# Shaping a minibinder against a DUF2147 domain-containing protein

This site asks a binder to cover greasy side chains while satisfying the polar groups around them. On the target, a DUF2147 domain-containing protein from Burkholderiaceae, a loop and a short helix present isoleucine, alanine and leucine beside accessible backbone and positively charged side chains. Burying the nonpolar surface generally helps, but polar groups stripped of water need new partners.

Target sequence: MKVWQKLGLIAAGLTVSAVAMADPTGTWRTIDDKTGQAKSLVRITNEGGKYVGRIADVLNGPNVCDVCEGEFHGKNLIGQTILWGVTSEGDNEYGGGRIQDPKNGNTYSVNLKDNGSSMVVRGYKGISALGRNQTWQRVR

Starting minibinder, 67 residues: EPSPLSDENMKELMKVLKAVSDNPDATLEDVLAAVREFIEKNKDELSPEAVAWVYAQVILNSEFYDN

Modelled complex:
């Protein structure tokens, strides 16, 4: 086995790790579960061991939300935090945090199941089994 | 948070209700039908307190099923 061939094997081995980090960080397209239409882009970052999601773009309306109720009424939605306090619960599941619907201003408990290119986002009150899912699509 | 259900009944309830809630077209009537079926199947094991607690969870999440 020549030196050139050994270097190729080492390089190939290092590329396998590109898929090892399936976590919620990145940019996600959110989908309205009633209409099937894209609503927004949300950027999730890991901030001090907790995941935080901020609106990066609004896809289904103006950035300033005059129709929103509560604290987001008349506000520019870009940069607003709508997901916070989320931590790993093992495997591809995340929880312990909150999600806020900017349209009505309500907050809910949240679980995330990150499948890589998609993520199931479940908002709930009380037990999670009666909450509702959204599927977010990874953009980057 | 403790529930008035046994672990086995709680696991079954979570499975049954999640199957309904995973349907984006599910209505409150669909949820209530699943709850009634769960209660009937397990009635010998469920206290009145447990039954009331199950319905309280439905009420707490009812906004997700309003038309």
């Amino acid at each position: 086995m020549k030196v050139w061939q050994k270097l190729g094997l080492i390089a190939a081995g290092l590329t396998v790790s590109a898929v090892a980090m399936a976590d919620p960080t990145g940019t996600w397209r959110t989908i309205d579960d009633k209409t099937g239409q894209a609503k927004s882009l949300v950027r999730i970052t890991n901030e001090g061991g907790k995941y935080v999601g901020r609106i990066a773009d609004v896809l289904n309306g103006p950035n300033v939300c005059d129709v929103c109720e509560g604290e987001f009424h008349g506000k520019n939605l870009i940069g607003q935090t709508i997901l916070w306090g989320v931590t790993s619960e093992g495997d591809n599941e995340y929880g312990g945090g909150r999600i806020q619907d900017p349209k009505n201003g309500n907050t809910y408990s949240v679980n995330l199941k990150d499948n890589g290119s998609s993520m199931v986002v479940r908002g709930y009150k009380g037990i999670s089994a009666l909450g509702r899912n959204q599927t977010w699509q990874r953009v980057r | 948070e403790p529930s008035p259900l046994s672990d086995e009944n709680m696991k079954e309830l979570m499975k049954v209700l999640k199957a309904v809630s995973d349907n984006p077209d599910a209505t409150l009537e669909d949820v209530l039908a699943a709850v009634r079926e769960f209660i009937e199947k397990n009635k010998d094991e469920l206290s009145p307190e447990a039954v009331a607690w199950v319905y309280a969870q439905v009420i707490l999440n009812s906004e997700f099923y309003d038309n």

Every structure here is modeled, and every verdict on binding is a prediction from that modeled interface, not a measurement.

The binder meets the site mainly through helices 1 and 3. Each step makes one mutation in the incumbent, the best design so far, and is judged against it. Residues numbered above 100 always belong to the target.

## The rim near the end of helix 3

Step 1 is L60V, in helix 3, where the binder's Leu60 only grazes target Lys125 and Gly126. The mutation is predicted to be tolerated, and the incumbent stays. Valine rests against Lys125, apparently adding too little to matter.

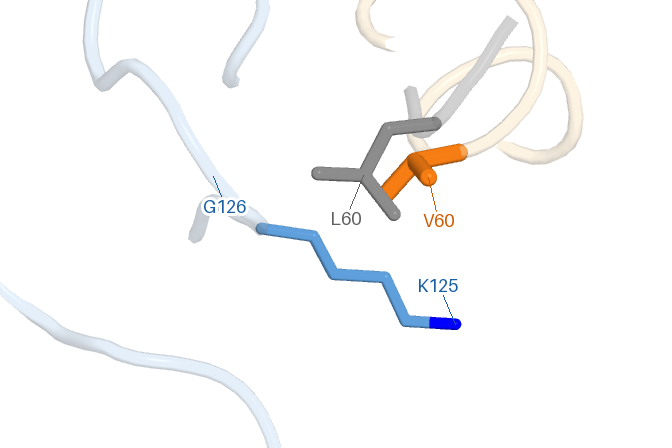
L60V beside target Lys125 and Gly126, with the old side chain gray, the new one orange and target residues blue. Only one of the repeated predictions is pictured each time, with dashes for its possible hydrogen bonds; the description keeps to bonds found in a majority of the models.

Step 2, D66N, alters a binder loop aspartate that brushes target Lys34. The change is computed to be neutral and is not kept. Asparagine finds no lasting partner, though binder Tyr65 gains a hydrogen bond to the Gly131 backbone. The charge here seems dispensable.

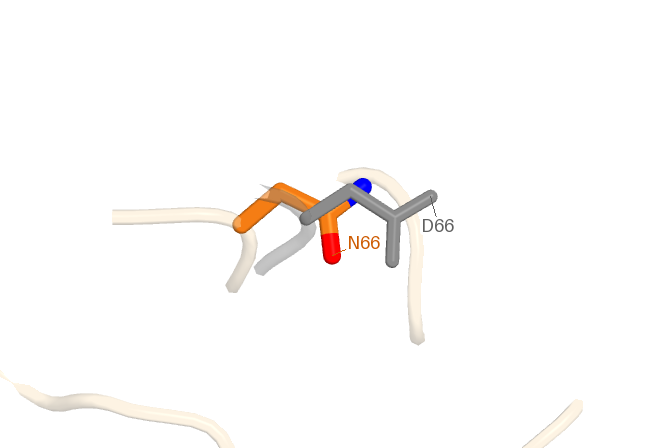
D66N, with no target residue near enough to draw.

## Around the target's short helix

Step 3 brings S21T to helix 1. The binder's Ser21 hydrogen-bonds to Arg122 and the Ala129 backbone, and touches Leu130. The mutation is predicted to be advantageous and enters the incumbent. Threonine retains the hydrogen bonds but not the Leu130 contact, while binder Val58 replaces Val31 against Leu130. Its methyl group may subtly reseat the helices.

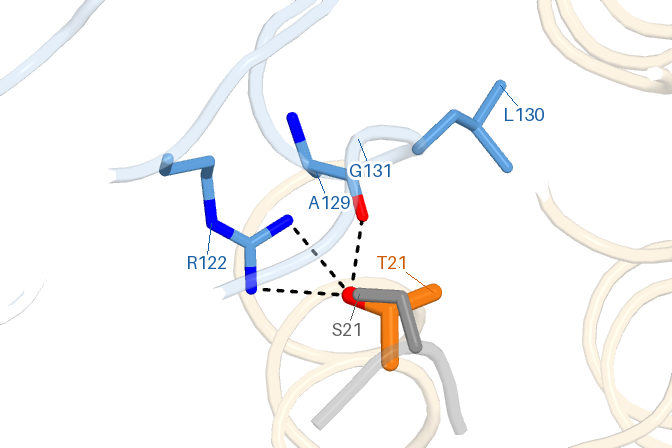
S21T with target Arg122, Ala129 and Leu130.

Step 4 is F64Y. In helix 3, binder Phe64 lies against Tyr108, Gly123, Tyr124, Gly131 and Arg132, and its backbone hydrogen-bonds to Arg132. The result is computed to be unfavorable, so phenylalanine stays. Tyrosine preserves these contacts and adds hydrogen bonds to the Gly123 and Tyr124 backbone. Perhaps they fail to repay the cost of burying a hydroxyl.

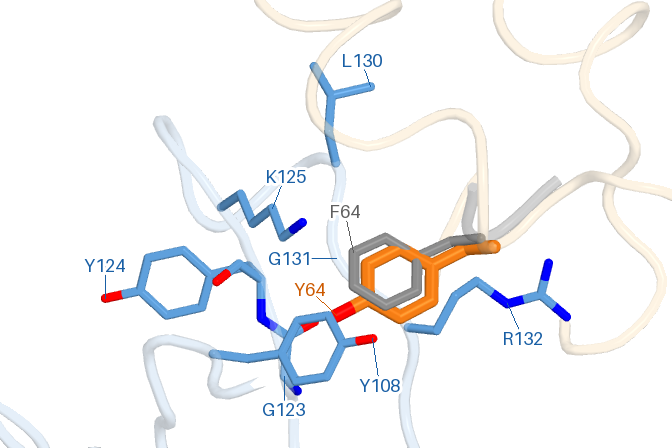
F64Y among target Tyr108, Gly123, Tyr124 and Arg132.

Step 5, Y65W, replaces the neighboring binder tyrosine, which hydrogen-bonds to the Leu130 backbone and leans on Leu130 and Arg132. This is computed to be favorable, making S21T/Y65W the incumbent. Tryptophan keeps the hydrogen bond and the Arg132 contact. No new contact explains the gain, though the indole may present its donor at a better angle.

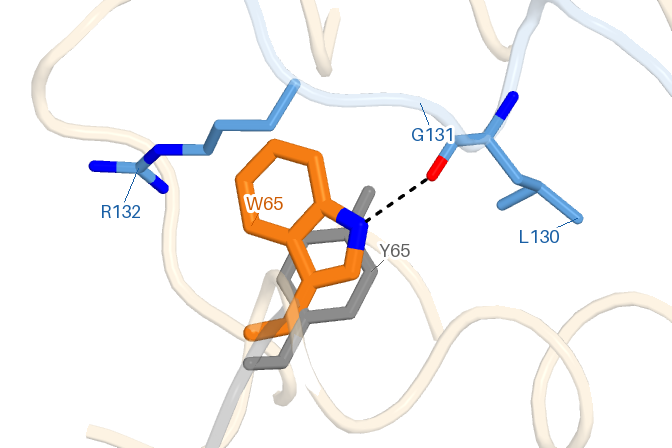
Y65W beside target Leu130, Gly131 and Arg132.

## Facing the Ile127 loop

Step 6 is Q57V. From helix 3, binder Gln57 lies against Ile127 and hydrogen-bonds to its backbone. The mutation is predicted to be damaging and is dropped. Valine touches Leu130 instead, as does binder Thr21, but this apparently cannot replace the hold on Ile127.

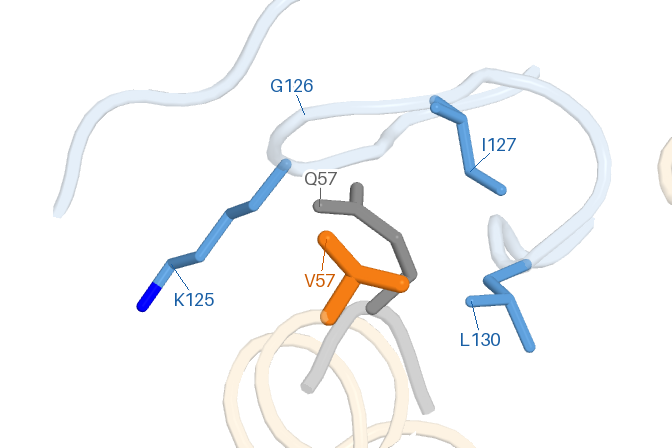
Q57V near target Ile127 and Leu130.

Step 7, Q57I, exchanges the same Ile127-bound glutamine for isoleucine. It is computed to be unfavorable, and Gln57 remains. Isoleucine reaches Ile127 and Leu130, and Thr21 again meets Leu130, while binder Trp53 loses Ile127. Neither replacement can form the backbone hydrogen bond, the likeliest shared cause.

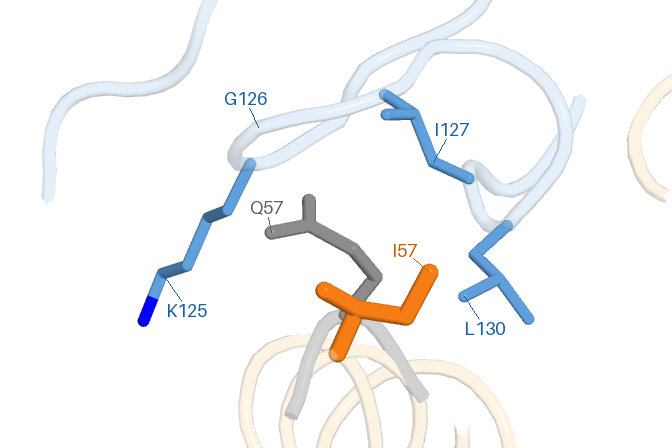
Q57I near target Gly126, Ile127 and Leu130.

## Helix 1 opposite Arg122

Step 8, T21S, restores serine where binder Thr21 hydrogen-bonds to Arg122 and the Ala129 backbone. The reversal is predicted to be damaging, so threonine stays. Serine makes the same bonds, but binder Phe64 loses Gly131. Together with step 3, this suggests that threonine contributes through shape.

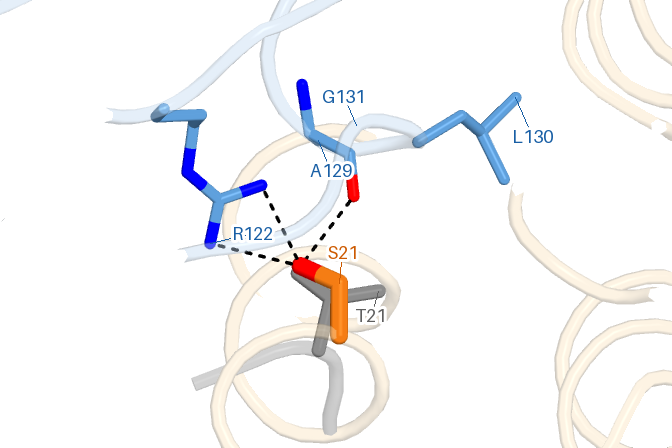
T21S with target Arg122 and Ala129.

In step 9, L17K replaces a binder leucine nestled against Ala129 and Leu130. Lysine is computed to be unfavorable and is discarded. It touches Ala129 and Arg122, giving up Leu130 and bringing like charges together. Other contacts shift, and binder Lys18 no longer sits close to Arg122, but repulsion and lost nonpolar packing probably dominate.

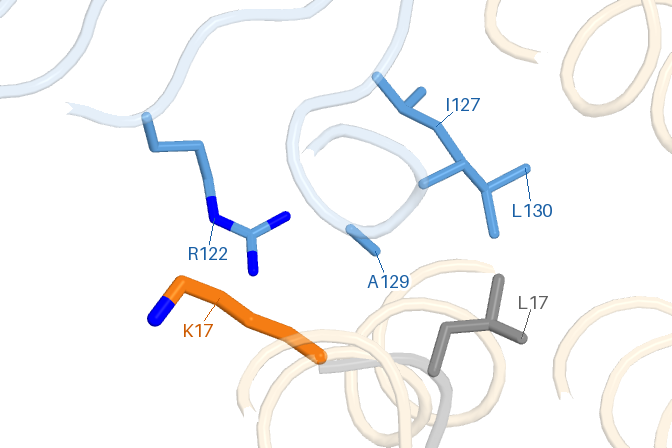
L17K facing target Arg122, Ala129 and Leu130.

Step 10 is D22W. The binder's Asp22 forms a salt bridge with Arg122 and a hydrogen bond with Asn133. The swap is predicted to be damaging, leaving the incumbent unchanged. Tryptophan merely lies against Arg122, while binder Lys18 trades its closeness to that arginine for contact with Ala129. Bulk seems a poor substitute for the polar pairing.

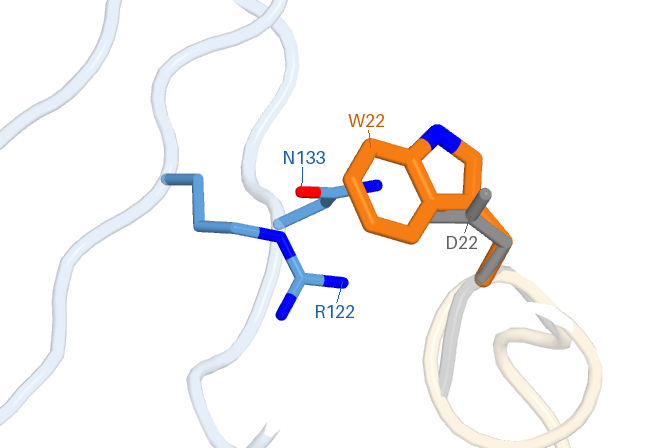
D22W near target Arg122 and Asn133, with the old binder overlaid on the new pose.

## The surface from Tyr108 to Leu130

Step 11, F64L, removes the binder ring that spans Tyr108, Gly123, Tyr124, Gly131 and Arg132. Leucine is predicted to be tolerated, though it is not adopted. It retains only Tyr108 and Arg132, while binder Thr21 picks up Leu130. An aromatic ring appears optional here.

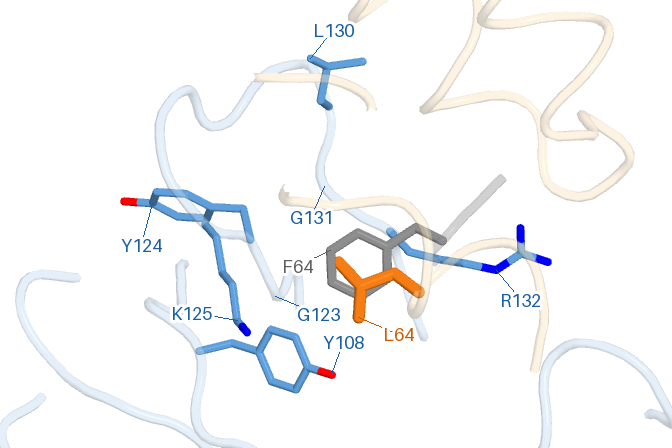
F64L among target Tyr108, Tyr124 and Arg132.

Step 12, F64N, puts an amide in place of that same broadly packed ring. The outcome is computed to be unfavorable, and Phe64 stays. Asparagine touches only Arg132. Taken together, tyrosine, leucine and asparagine suggest that this position needs a nonpolar side chain able to reach Tyr108.

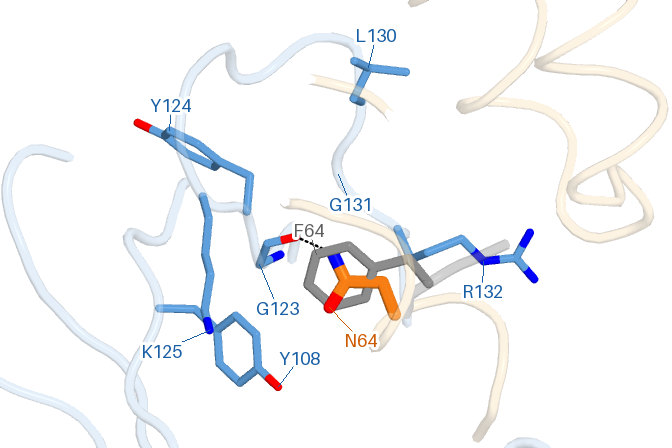
F64N with target Tyr108, Gly131 and Arg132.

Step 13 is L17W, at the binder leucine covering Ala129 and Leu130. It is predicted to be severely damaging and is rejected. The variant cannot be placed reliably on the target, so there are no new contacts to interpret. The indole is plausibly too large for the space.

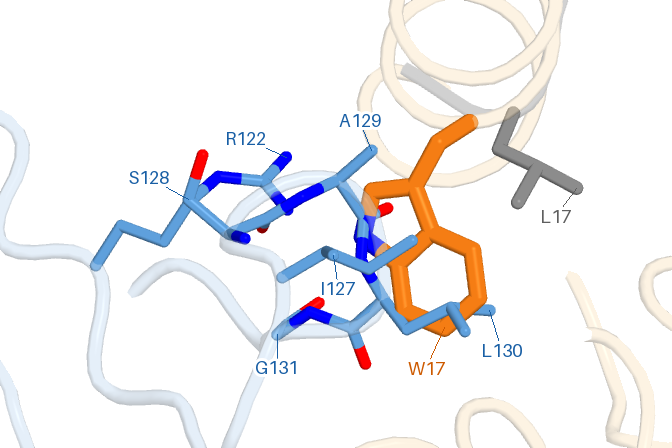
L17W overlaid on the earlier design's pose, near target Ile127, Ala129 and Leu130.

Step 14, W65F, changes the binder tryptophan that hydrogen-bonds to the Leu130 backbone and contacts Arg132. Phenylalanine is computed to be unfavorable, so Trp65 remains. The new ring and binder Thr21 both touch Leu130, but the hydrogen bond and Arg132 contact disappear. Unlike tyrosine and tryptophan, phenylalanine has no side-chain donor, which may explain the loss.

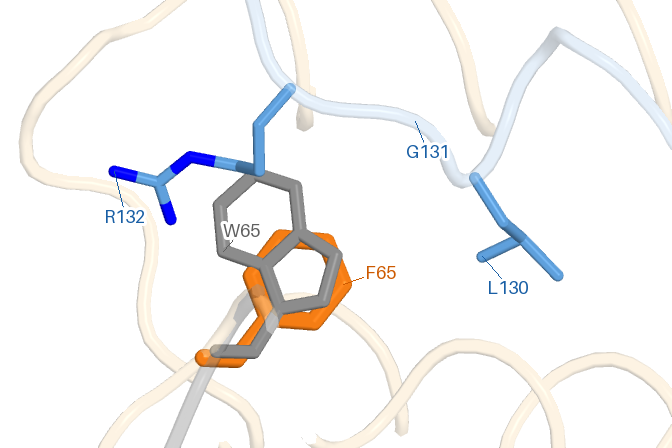
W65F beside target Leu130 and Arg132.

## Around Lys125

Step 15, E63R, reverses a charge in helix 3. Binder Glu63 forms a salt bridge with Lys125, and both touches and hydrogen-bonds to Tyr108. The mutation is predicted to be damaging and is set aside. Arginine only skims Asn106 and Tyr108, probably because it cannot pair with the lysine.

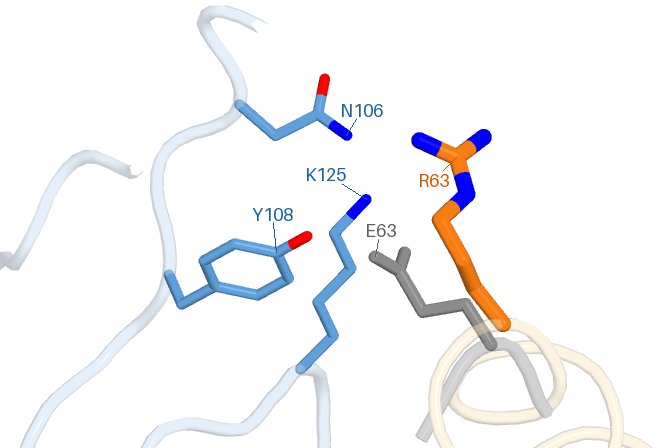
E63R near target Asn106, Tyr108 and Lys125.

Step 16 is L60Y, at a binder leucine that now rests on Lys125. The effect is computed to be neutral, and leucine stays. Tyrosine keeps that contact and hydrogen-bonds to Lys125 through its own backbone. Binder Phe64 trades Gly123 for Lys125, and Gln57 loses its bond to Ile127, so gains and losses may cancel.

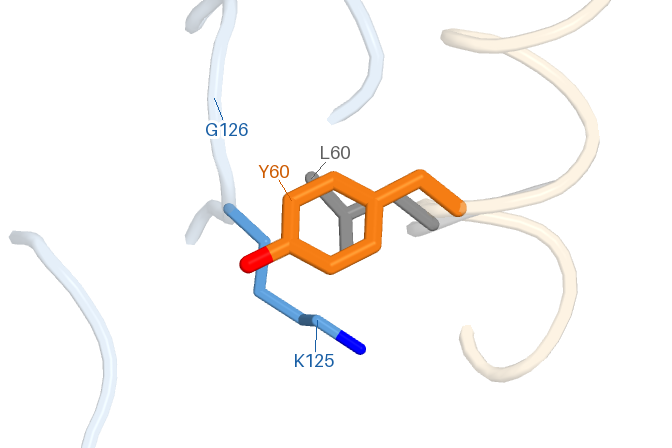
L60Y beside target Lys125 and Gly126.

Step 17, E63N, substitutes a shorter, neutral residue for the binder glutamate that engages Tyr108 and Lys125. This is computed to be unfavorable and is not retained. Asparagine scarcely reaches Tyr108. Since neutral and positive replacements both suffer, losing glutamate's interactions explains the pattern better than repulsion alone.

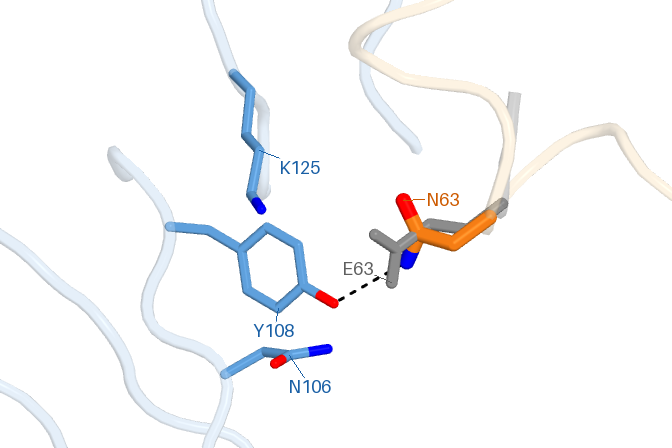
E63N with target Tyr108 and Lys125.

## Helix 1 over Ala129

Step 18 is K18F. The binder's Lys18 holds its positive charge near Arg122. The mutation is predicted to be advantageous and joins the incumbent. Phenylalanine settles against Arg122, Ser128 and Ala129. Relief of repulsion and added packing probably both help, though this step cannot separate them.

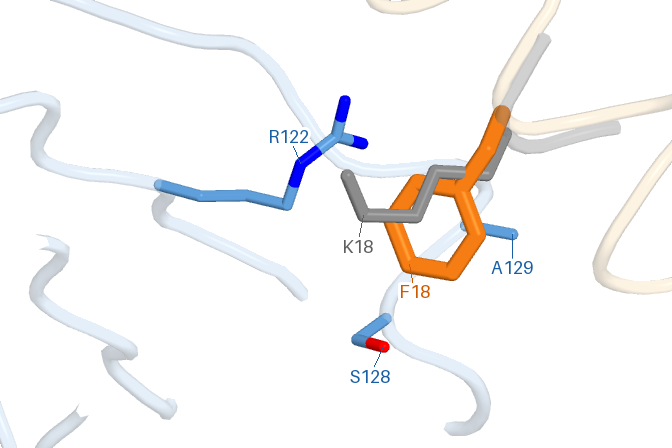
K18F facing target Arg122, Ser128 and Ala129.

Step 19, M14E, replaces a binder methionine lying across Ile127 and Ala129. Glutamate is predicted to be tolerated, but is not carried forward. It keeps only Ala129, perhaps at little cost because other binder residues also cover Ile127.

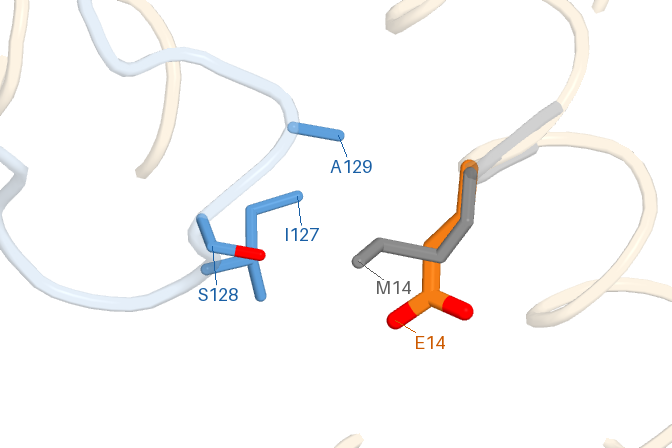
M14E near target Ile127, Ser128 and Ala129.

## The whole interface

The best design overall is K18F/S21T/Y65W. It is predicted to bind far better than the start, and its interface is modeled with confidence.

Final sequence: EPSPLSDENMKELMKVLFAVTDNPDATLEDVLAAVREFIEKNKDELSPEAVAWVYAQVILNSEFWDN

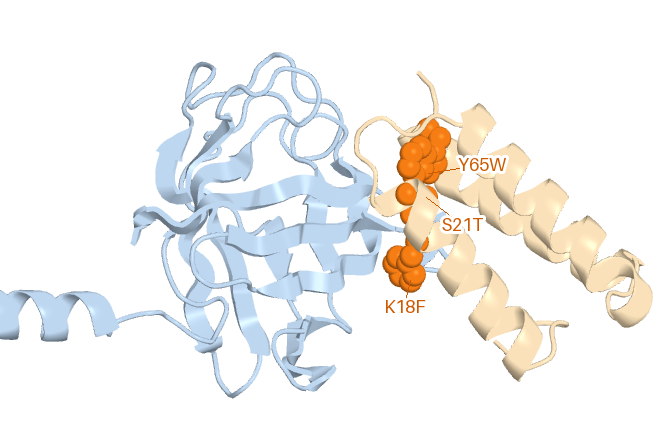
The final complex, with the target pale blue, the binder pale orange and the K18F/S21T/Y65W side chains as orange spheres.

The predictions favor nonpolar cover for the target's short helix and adjoining strands: leucine at binder position 17, phenylalanine at 18, and phenylalanine or leucine at 64. They also favor side chains that hydrogen-bond to the target's backbone, namely Thr21 to Ala129, Gln57 to Ile127 and Trp65 to Leu130. Binder Asn61 does likewise with Lys125, but is untested. Acidic residues complete the interface, with Asp22 pairing with target Arg122 and Glu63 with target Lys125.

Binder positions 14, 60 and 66 accept the substitutions tried. Elsewhere, the predictions argue against positive charge near Arg122 or Lys125, tryptophan's bulk at 17, polar groups at 64, and trading the polar contacts of 22, 57 or 65 for packing alone.